The binder covers a patch on a PemK/MazF family type II toxin from Faecalibacillus, where a short helix presents two phenylalanines with an aspartate on either side. Nearby lie a largely polar loop and a lysine from another helix.

Target sequence: MYSICGSVANKYHYCDVFWVDLNNKCTGYYQHKQSGLRPCIIVSNDFNNSFCDLVTIIPVTTKKDNLPQHRSIMLRGRKNYILPEQITTIPKKWLKEKMCHLNDANIQEVKMSMKIQYNL

Starting antibody Fv: VH: EVQLVQSGAEVKKPGSSVKVSCKASGGNFNDGAISWVRQAPGQGLEWMGGIFPGPGTKNYAQKFQGRVTITADESTSTAYMELSSLRSEDTAVYYCARYEYIDADSDDGGASWGQGTLVTVSS VL: NFMLTQPHSVSESPGKTVTISCTRSSGNIGSGYVYWYQQRPGSAPTTVIYRGSKRPSGVPDRFSGSIDSSSNSASLTISGLKTEDEADYYCQSADQSRQSLVFGGGTKLTVL

Structure prediction before any mutation:
Amino acid sequence: MYSICGSVANKYHYCDVFWVDLNNKCTGYYQHKQSGLRPCIIVSNDFNNSFCDLVTIIPVTTKKDNLPQHRSIMLRGRKNYILPEQITTIPKKWLKEKMCHLNDANIQEVKMSMKIQYNL
Amino acid sequence: EVQLVQSGAEVKKPGSSVKVSCKASGGNFNDGAISWVRQAPGQGLEWMGGIFPGPGTKNYAQKFQGRVTITADESTSTAYMELSSLRSEDTAVYYCARYEYIDADSDDGGASWGQGTLVTVSS
Amino acid sequence: NFMLTQPHSVSESPGKTVTISCTRSSGNIGSGYVYWYQQRPGSAPTTVIYRGSKRPSGVPDRFSGSIDSSSNSASLTISGLKTEDEADYYCQSADQSRQSLVFGGGTKLTVL
Repeated sequence: MYSICGSVANKYHYCDVFWVDLNNKCTGYYQHKQSGLRPCIIVSNDFNNSFCDLVTIIPVTTKKDNLPQHRSIMLRGRKNYILPEQITTIPKKWLKEKMCHLNDANIQEVKMSMKIQYNL
Repeated sequence: EVQLVQSGAEVKKPGSSVKVSCKASGGNFNDGAISWVRQAPGQGLEWMGGIFPGPGTKNYAQKFQGRVTITADESTSTAYMELSSLRSEDTAVYYCARYEYIDADSDDGGASWGQGTLVTVSS
Repeated sequence: NFMLTQPHSVSESPGKTVTISCTRSSGNIGSGYVYWYQQRPGSAPTTVIYRGSKRPSGVPDRFSGSIDSSSNSASLTISGLKTEDEADYYCQSADQSRQSLVFGGGTKLTVL
């Protein structure tokens, strides 16, 4: 999969979107829904991403379910919904190919999604 | 292998500003972080702030917030640190340091240091 | 920010082994990468250990780094000491929550 954003400026930035292999992370309902590679947004800051082997991610999905915290963003011409309740910390080695870096409008949607979910 | 070459020594008066440059060669300028670290005579290393040139993210140590400005110019692979309202206590050697980001499979060898820039603040 | 505490000085004879500690005051030392820098008089620092235990190309294998979670510390060990190892040594880690780098106070190594 090509990056369409000219994207390999730094390996792991805040609000980069990566394909992530979540097979070894999730259990139960979410494991069933999230097996295989999934697009995930890095939400840990640049210092964490530069100086630590772990990153924190939030996955996205194309399935709409009308929950207010599931804010939408456009990824590669398709609407995706942010799943902030599925925030998790993973090893960097689970990050596969970079999809893109979010634009400012989409970054605000990520922030709003988290504000709603976590009463920030 | 990343090499960092800094601008030359400067003598400044109190109340003025200084801008030190740090030109990187080798590696991908946008694939890492550049930090600025100073060392007063006989003292240890003190972090001032840094920049991630790719996303443009900047961070400053609280002690220097409001006096330090860090920038980067991707087209010349050069980072800059400007310190304003200079005092005699700002006399120090100023270093840039480059931290390479590596993916889980790379082994790029850590951090590279510039040669240092002596800034002397005296009347 | 947390603090990284190093001994002010250590000394040891040529051929012997020295260990320089770097103790983190709060949070876990293992939560981020630890770097070690050597600085000879009049010179810029150079990296001798990165990411806790890795050596850059050109650094002798008698330099080693380790992390001890139980004492919340990192250590730089130099075996087979040589007179050229006489230098100041600094540890460094990142404070991810404050988005800053933290340096230890430095250790002067004297080789007698």

Residues are numbered sequentially along each chain, not by an antibody convention. All structures and binding effects here are computed, and none is measured in a laboratory.

At the start, both antibody chains gather around target F47 and F51. The heavy chain also reaches the target loop from A9 to H13, while the light chain meets target C52 and D53.

The first mutant carries heavy-chain N30I, D31L and F52R. In CDR-H1, N30 has no stable contact and D31 rests on target A9; in CDR-H2, F52 lies against target D46, F47 and S50. Predicted binding is much weaker than for the starting design, which remains the running best. No reliable pose emerges, so contacts cannot explain the loss, although a charged arginine may be a poor neighbour for target F47.

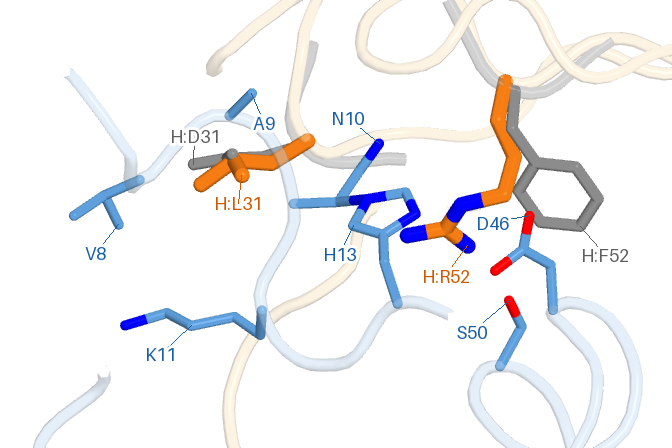
Heavy-chain F52R and D31L, laid onto the earlier pose near target A9, D46 and S50, with old side chains gray, new ones orange and target residues blue. Each close-up shows one of several predicted models, with close polar atoms joined by dashes; the discussion ignores those that don't recur across predictions.

Heavy-chain F52R is next paired with light-chain R51M, which replaces a CDR-L2 arginine salt-bridged to target D53. Predicted affinity falls, and both edits are dropped. The pose is again uncertain. Since both mutants so far lose the ring that lay on the target helix, suspicion falls on F52R, though neither isolates it.

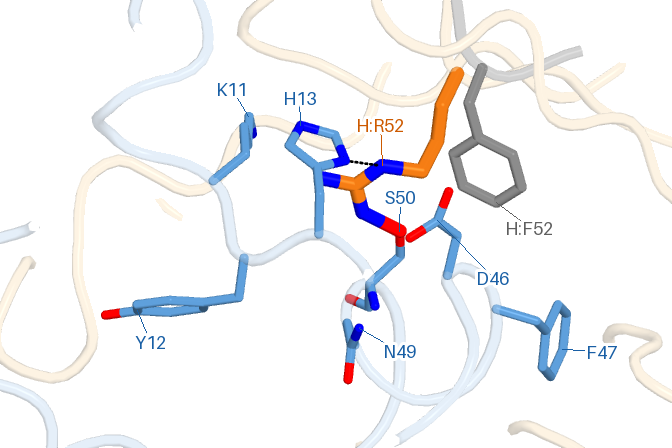
Heavy-chain F52R beside target H13, D46, F47 and S50.

Now consider heavy-chain Y101F with light-chain Y33R. Y101, in CDR-H3, touches target N10, K11 and S50. Y33, in CDR-L1, lies along target F51, C52 and D53, hydrogen bonding to D53, K92 and the F51 backbone. Predicted binding is about the same, so the running best stands. F101 touches target S50 and F51. R33 keeps the backbone bond and forms a salt bridge with target D53, but approaches the positive K92, so attraction and repulsion may cancel.

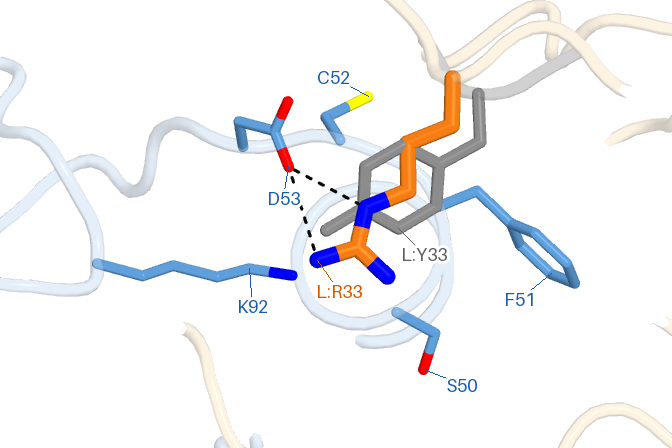
Light-chain Y33R with target F51, D53 and K92.

Another mutant combines heavy-chain A104Y with light-chain A94W and S100I. A104, in CDR-H3, makes a backbone hydrogen bond to target Y12 and touches K92 and K93. In CDR-L3, A94 sits against target F47 and F51, while S100 grazes F47. The combination is expected to hurt and is set aside. Without a dependable pose, crowding by large rings in place of alanines is only a guess.

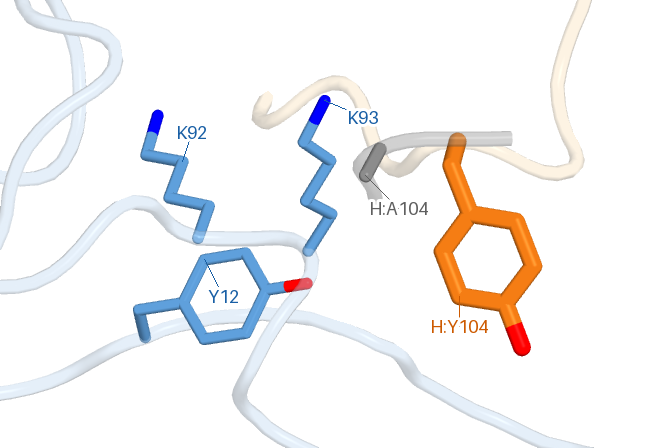
Heavy-chain A104Y near target Y12, K92 and K93.

Heavy-chain D31Y and N59Y put tyrosines at positions that touch target A9 and F47, respectively. Predicted affinity hardly moves, and neither edit is kept. Y31 meets target N10, and Y59, in CDR-H2, stays on F47. Elsewhere, light-chain R51 loses its salt bridge to target D53 and light-chain Q96 its hydrogen bond to N45, suggesting that these links are dispensable or compensated.

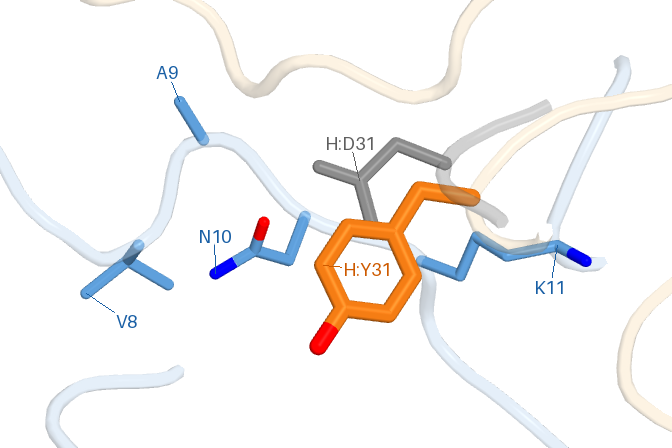
Heavy-chain D31Y alongside target V8, A9, N10 and K11.

Next come heavy-chain A33Y and Y101M with light-chain Q96I. A33, in CDR-H1, has no lasting contact, and Y101 touches target N10, K11 and S50. Q96, in CDR-L3, rests on target N48 and makes a backbone hydrogen bond to N45. Predicted binding is much stronger, and all three edits enter the running best.

The new heavy-chain Y33 lies against target F47 and F51, light-chain I96 covers F47, N48, F51 and C52, and heavy-chain M101 turns to H13 and D46. Some contacts go, including the hydrogen bond from heavy-chain T57 to target D46. Shielding the two phenylalanines from water plausibly outweighs that loss, but no single edit can take the credit.

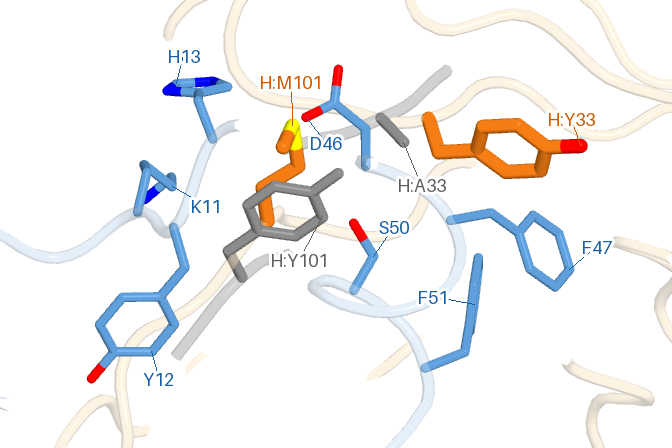
Heavy-chain Y101M and A33Y with target H13, D46, F47 and F51.

On this background, light-chain S31G and Y33W alter CDR-L1. S31 only brushes target C52, whereas Y33 spans target S50 to D53 and hydrogen bonds to D53, K92 and the backbones of F51 and C52. Predicted affinity falls, leaving the running best unchanged. W33 covers the same stretch but lacks the bonds to C52 and K92, and G31 remains marginal. The tyrosine's polar contacts may matter more than extra ring area.

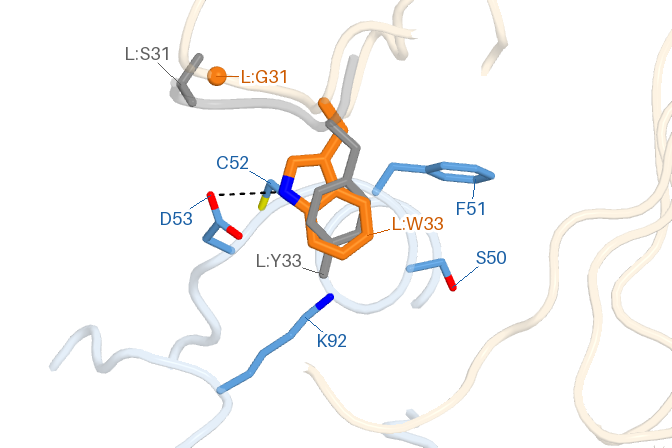
Light-chain Y33W and S31G near target F51, C52, D53 and K92.

Light-chain Y33E replaces that same tyrosine, this time alongside heavy-chain P55N, at a CDR-H2 proline that skims target D46. The pair is expected to hurt badly and is discarded. N55 gains hydrogen bonds to target H13 and D46. E33 holds on to target F51 but loses the tyrosine's other interactions and brings a negative charge close to D53. Repulsion and the missing ring probably dominate, since arginine here appeared tolerable.

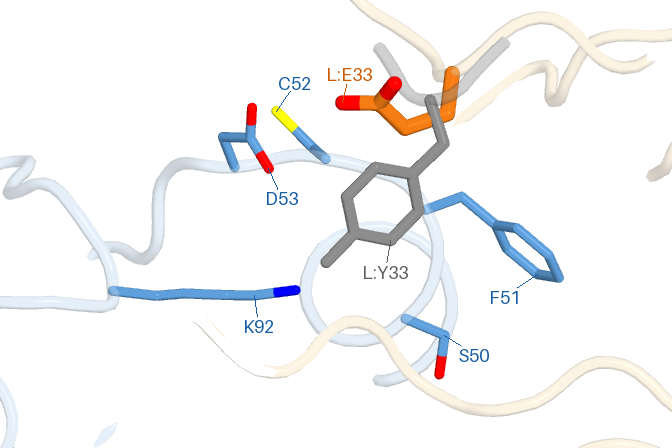
Light-chain Y33E with target F51, C52, D53 and K92.

Take heavy-chain F52Y and A104G together. F52 contacts target D46, F47 and S50, and A104 by now only grazes Y12. Predicted binding is essentially unchanged, so the running best stays. Y52 hydrogen bonds to target S50 and reaches H13 but leaves F47, while G104 has no settled partner. Salt bridges appear from heavy-chain D31 to target K11 and heavy-chain D103 to K92, but heavy-chain M101 leaves H13 and D46. This looks like an even trade.

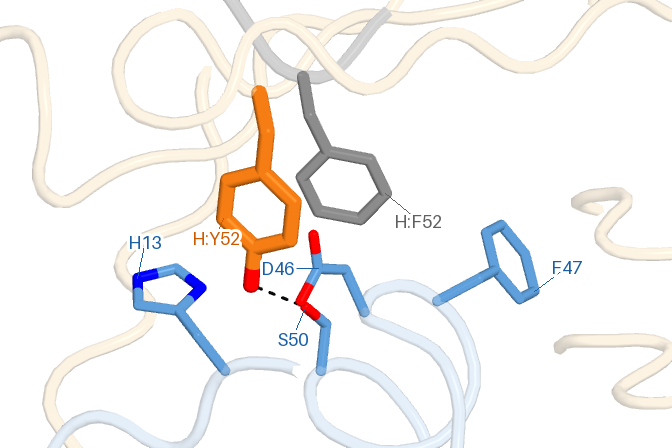
Heavy-chain F52Y among target H13, D46, F47 and S50.

Heavy-chain A104G returns with its CDR-H3 neighbour I102G. I102 makes only glancing contact with target N10, K11, Y12 and K92, as A104 does with Y12. Predicted affinity rises, and both glycines join the running best. Their contacts are also faint, G102 with target N10 and K11 and G104 with V8 to N10, and do not explain the gain. Glycine may let the loop adopt a less strained shape.

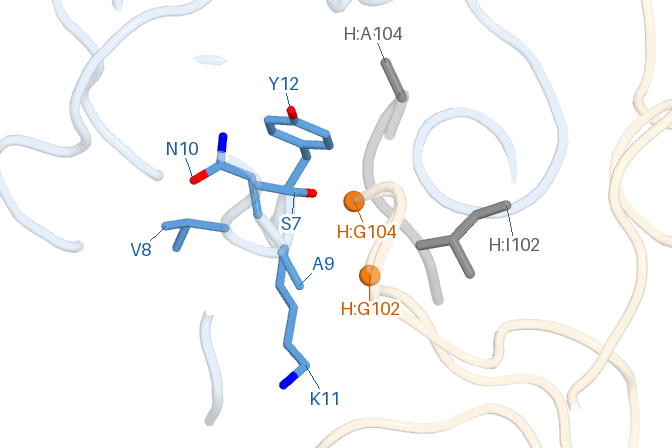
Heavy-chain I102G and A104G along target S7 to Y12.

The next mutant has heavy-chain D105L, at a CDR-H3 position without stable contact, and light-chain L101P, at a CDR-L3 leucine touching target F47 and F51. Predicted binding is weaker, and the edits are left behind. L105 still finds no partner, and P101 reaches only F47. Light-chain R51 also comes near the like-charged target K92. Lost cover on F51 is a likely cost, and proline may constrain the loop as well.

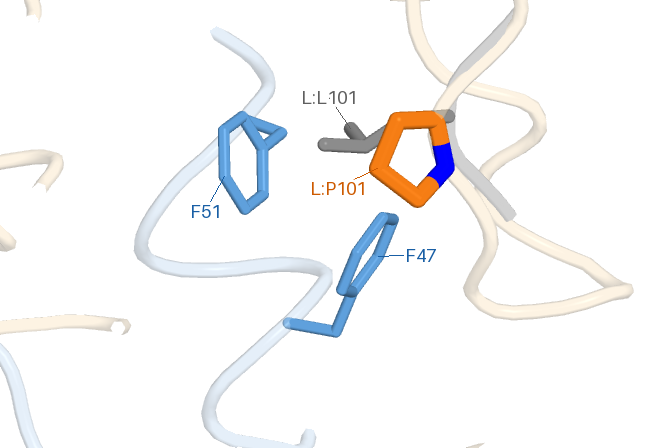
Light-chain L101P with target F47 and F51.

Heavy-chain G102L and light-chain I96F both enlarge a side chain. G102 lightly touches target N10 and K11, and I96 lies against F47, N48, F51 and C52. Predicted affinity falls sharply, so the running best holds. L102 merely skims the target loop, and F96 has the same partners as isoleucine, so the contacts offer little explanation. Leucine may restrict CDR-H3, or the flat ring may fit less well than a branched chain.

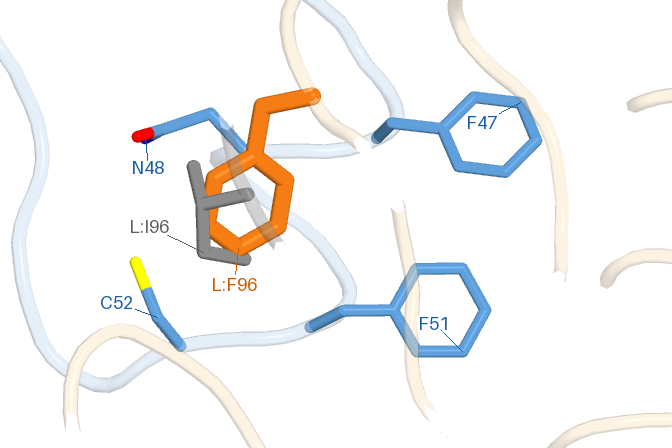
Light-chain I96F beside target F47, N48, F51 and C52.

Heavy-chain K58T and D103S each remove a charge. K58, in CDR-H2, has no regular target partner, while D103 rests on target Y12 and hydrogen bonds to it and to the N10 backbone. These edits are expected to help greatly, and the mutant becomes the running best.

T58 also lacks a partner, but S103 makes a backbone hydrogen bond to target K92. Heavy-chain G102 gains backbone hydrogen bonds to target Y12 and S50, and heavy-chain D31 bonds to H13. CDR-H3 seems to settle into a better position, although K58T could contribute indirectly.

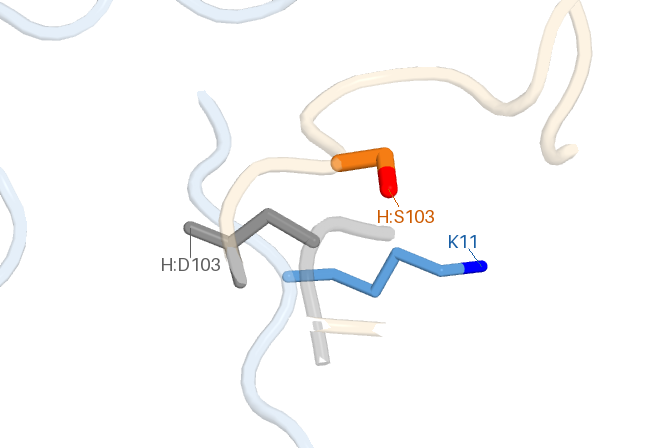
Heavy-chain D103S near target K11, with the old binder laid onto the new pose.

Heavy-chain S103D is then combined with light-chain A94I. S103 has its backbone bond to target K92, and A94 sits against F47 and F51. Predicted binding is far weaker, and neither edit carries forward. D103 just brushes target N10, and the hydrogen bonds recently gained by heavy-chain G102 and D31 vanish. I94 still touches both phenylalanines. The result fits a role for serine in seating CDR-H3, but crowding by isoleucine may also contribute.

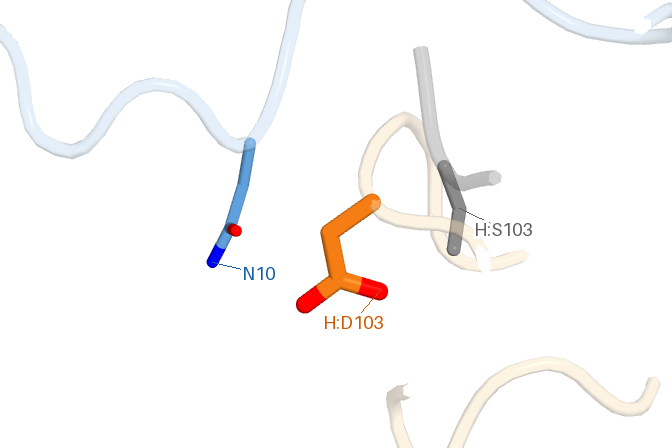
Heavy-chain S103D near target N10, with the old binder superimposed on the new pose.

Heavy-chain G104L and light-chain D95I add hydrophobic side chains where contact is slight: G104 with target N10, Y12 and K92, and D95, in CDR-L3, with F47. Predicted affinity falls, and the running best is retained. L104 now lies against target N10, Y12, K92 and L95 and bonds to the N10 backbone, while light-chain I95 stays peripheral. However, heavy-chain D31 loses its salt bridge to target K11 and its bond to H13, and light-chain R51 nears target K92. The local gains may come at a larger cost elsewhere.

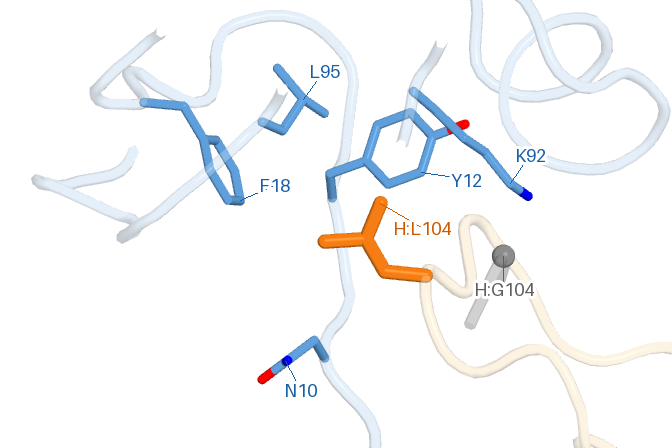
Heavy-chain G104L among target N10, Y12, F18, K92 and L95.

The overall best design carries heavy-chain A33Y, K58T, Y101M, I102G, D103S and A104G, plus light-chain Q96I. Its predicted binding is much stronger than that of the start, and its interface is modelled with confidence.

Final sequence: VH: EVQLVQSGAEVKKPGSSVKVSCKASGGNFNDGYISWVRQAPGQGLEWMGGIFPGPGTTNYAQKFQGRVTITADESTSTAYMELSSLRSEDTAVYYCARYEMGSGDSDDGGASWGQGTLVTVSS VL: NFMLTQPHSVSESPGKTVTISCTRSSGNIGSGYVYWYQQRPGSAPTTVIYRGSKRPSGVPDRFSGSIDSSSNSASLTISGLKTEDEADYYCQSADISRQSLVFGGGTKLTVL

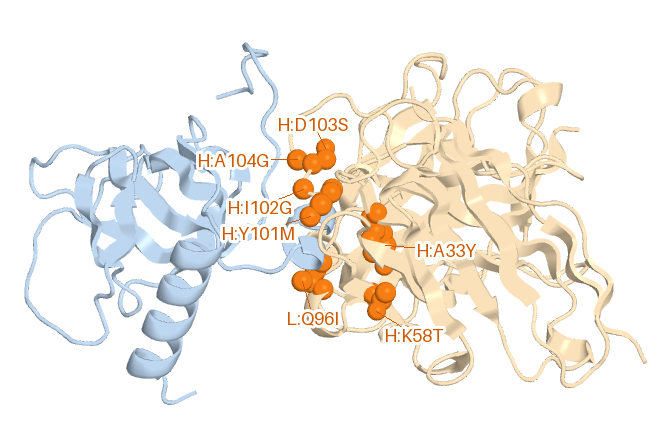
The whole final complex, with the target pale blue, the binder pale orange and side chains that differ from the start as orange spheres.

For this target, the predictions favor a close hydrophobic fit around F47 and F51. Aromatic heavy-chain Y33, F52 and Y99 supply part of it, and aliphatic light-chain A94, I96 and L101 add to it. At the edge, tyrosine suits light-chain position 33, where it combines ring contact with hydrogen bonds to target D53, K92 and the nearby backbone.

Along the target's polar loop, the predictions favor small residues at heavy-chain positions 102 to 104, whose backbone can then bond to target Y12, S50 and K92. Beside them, flexible heavy-chain M101 meets target H13 and D46, and acidic heavy-chain D31 and E100 pair with target K11.

The things to avoid are inferred from combined edits, so each remains tentative. In the light chain, the predictions disfavor an acid or tryptophan at 33, extra bulk at 94, phenylalanine at 96 and proline at 101. In the heavy chain, they disfavor arginine at 52 and large side chains at 102 or 104.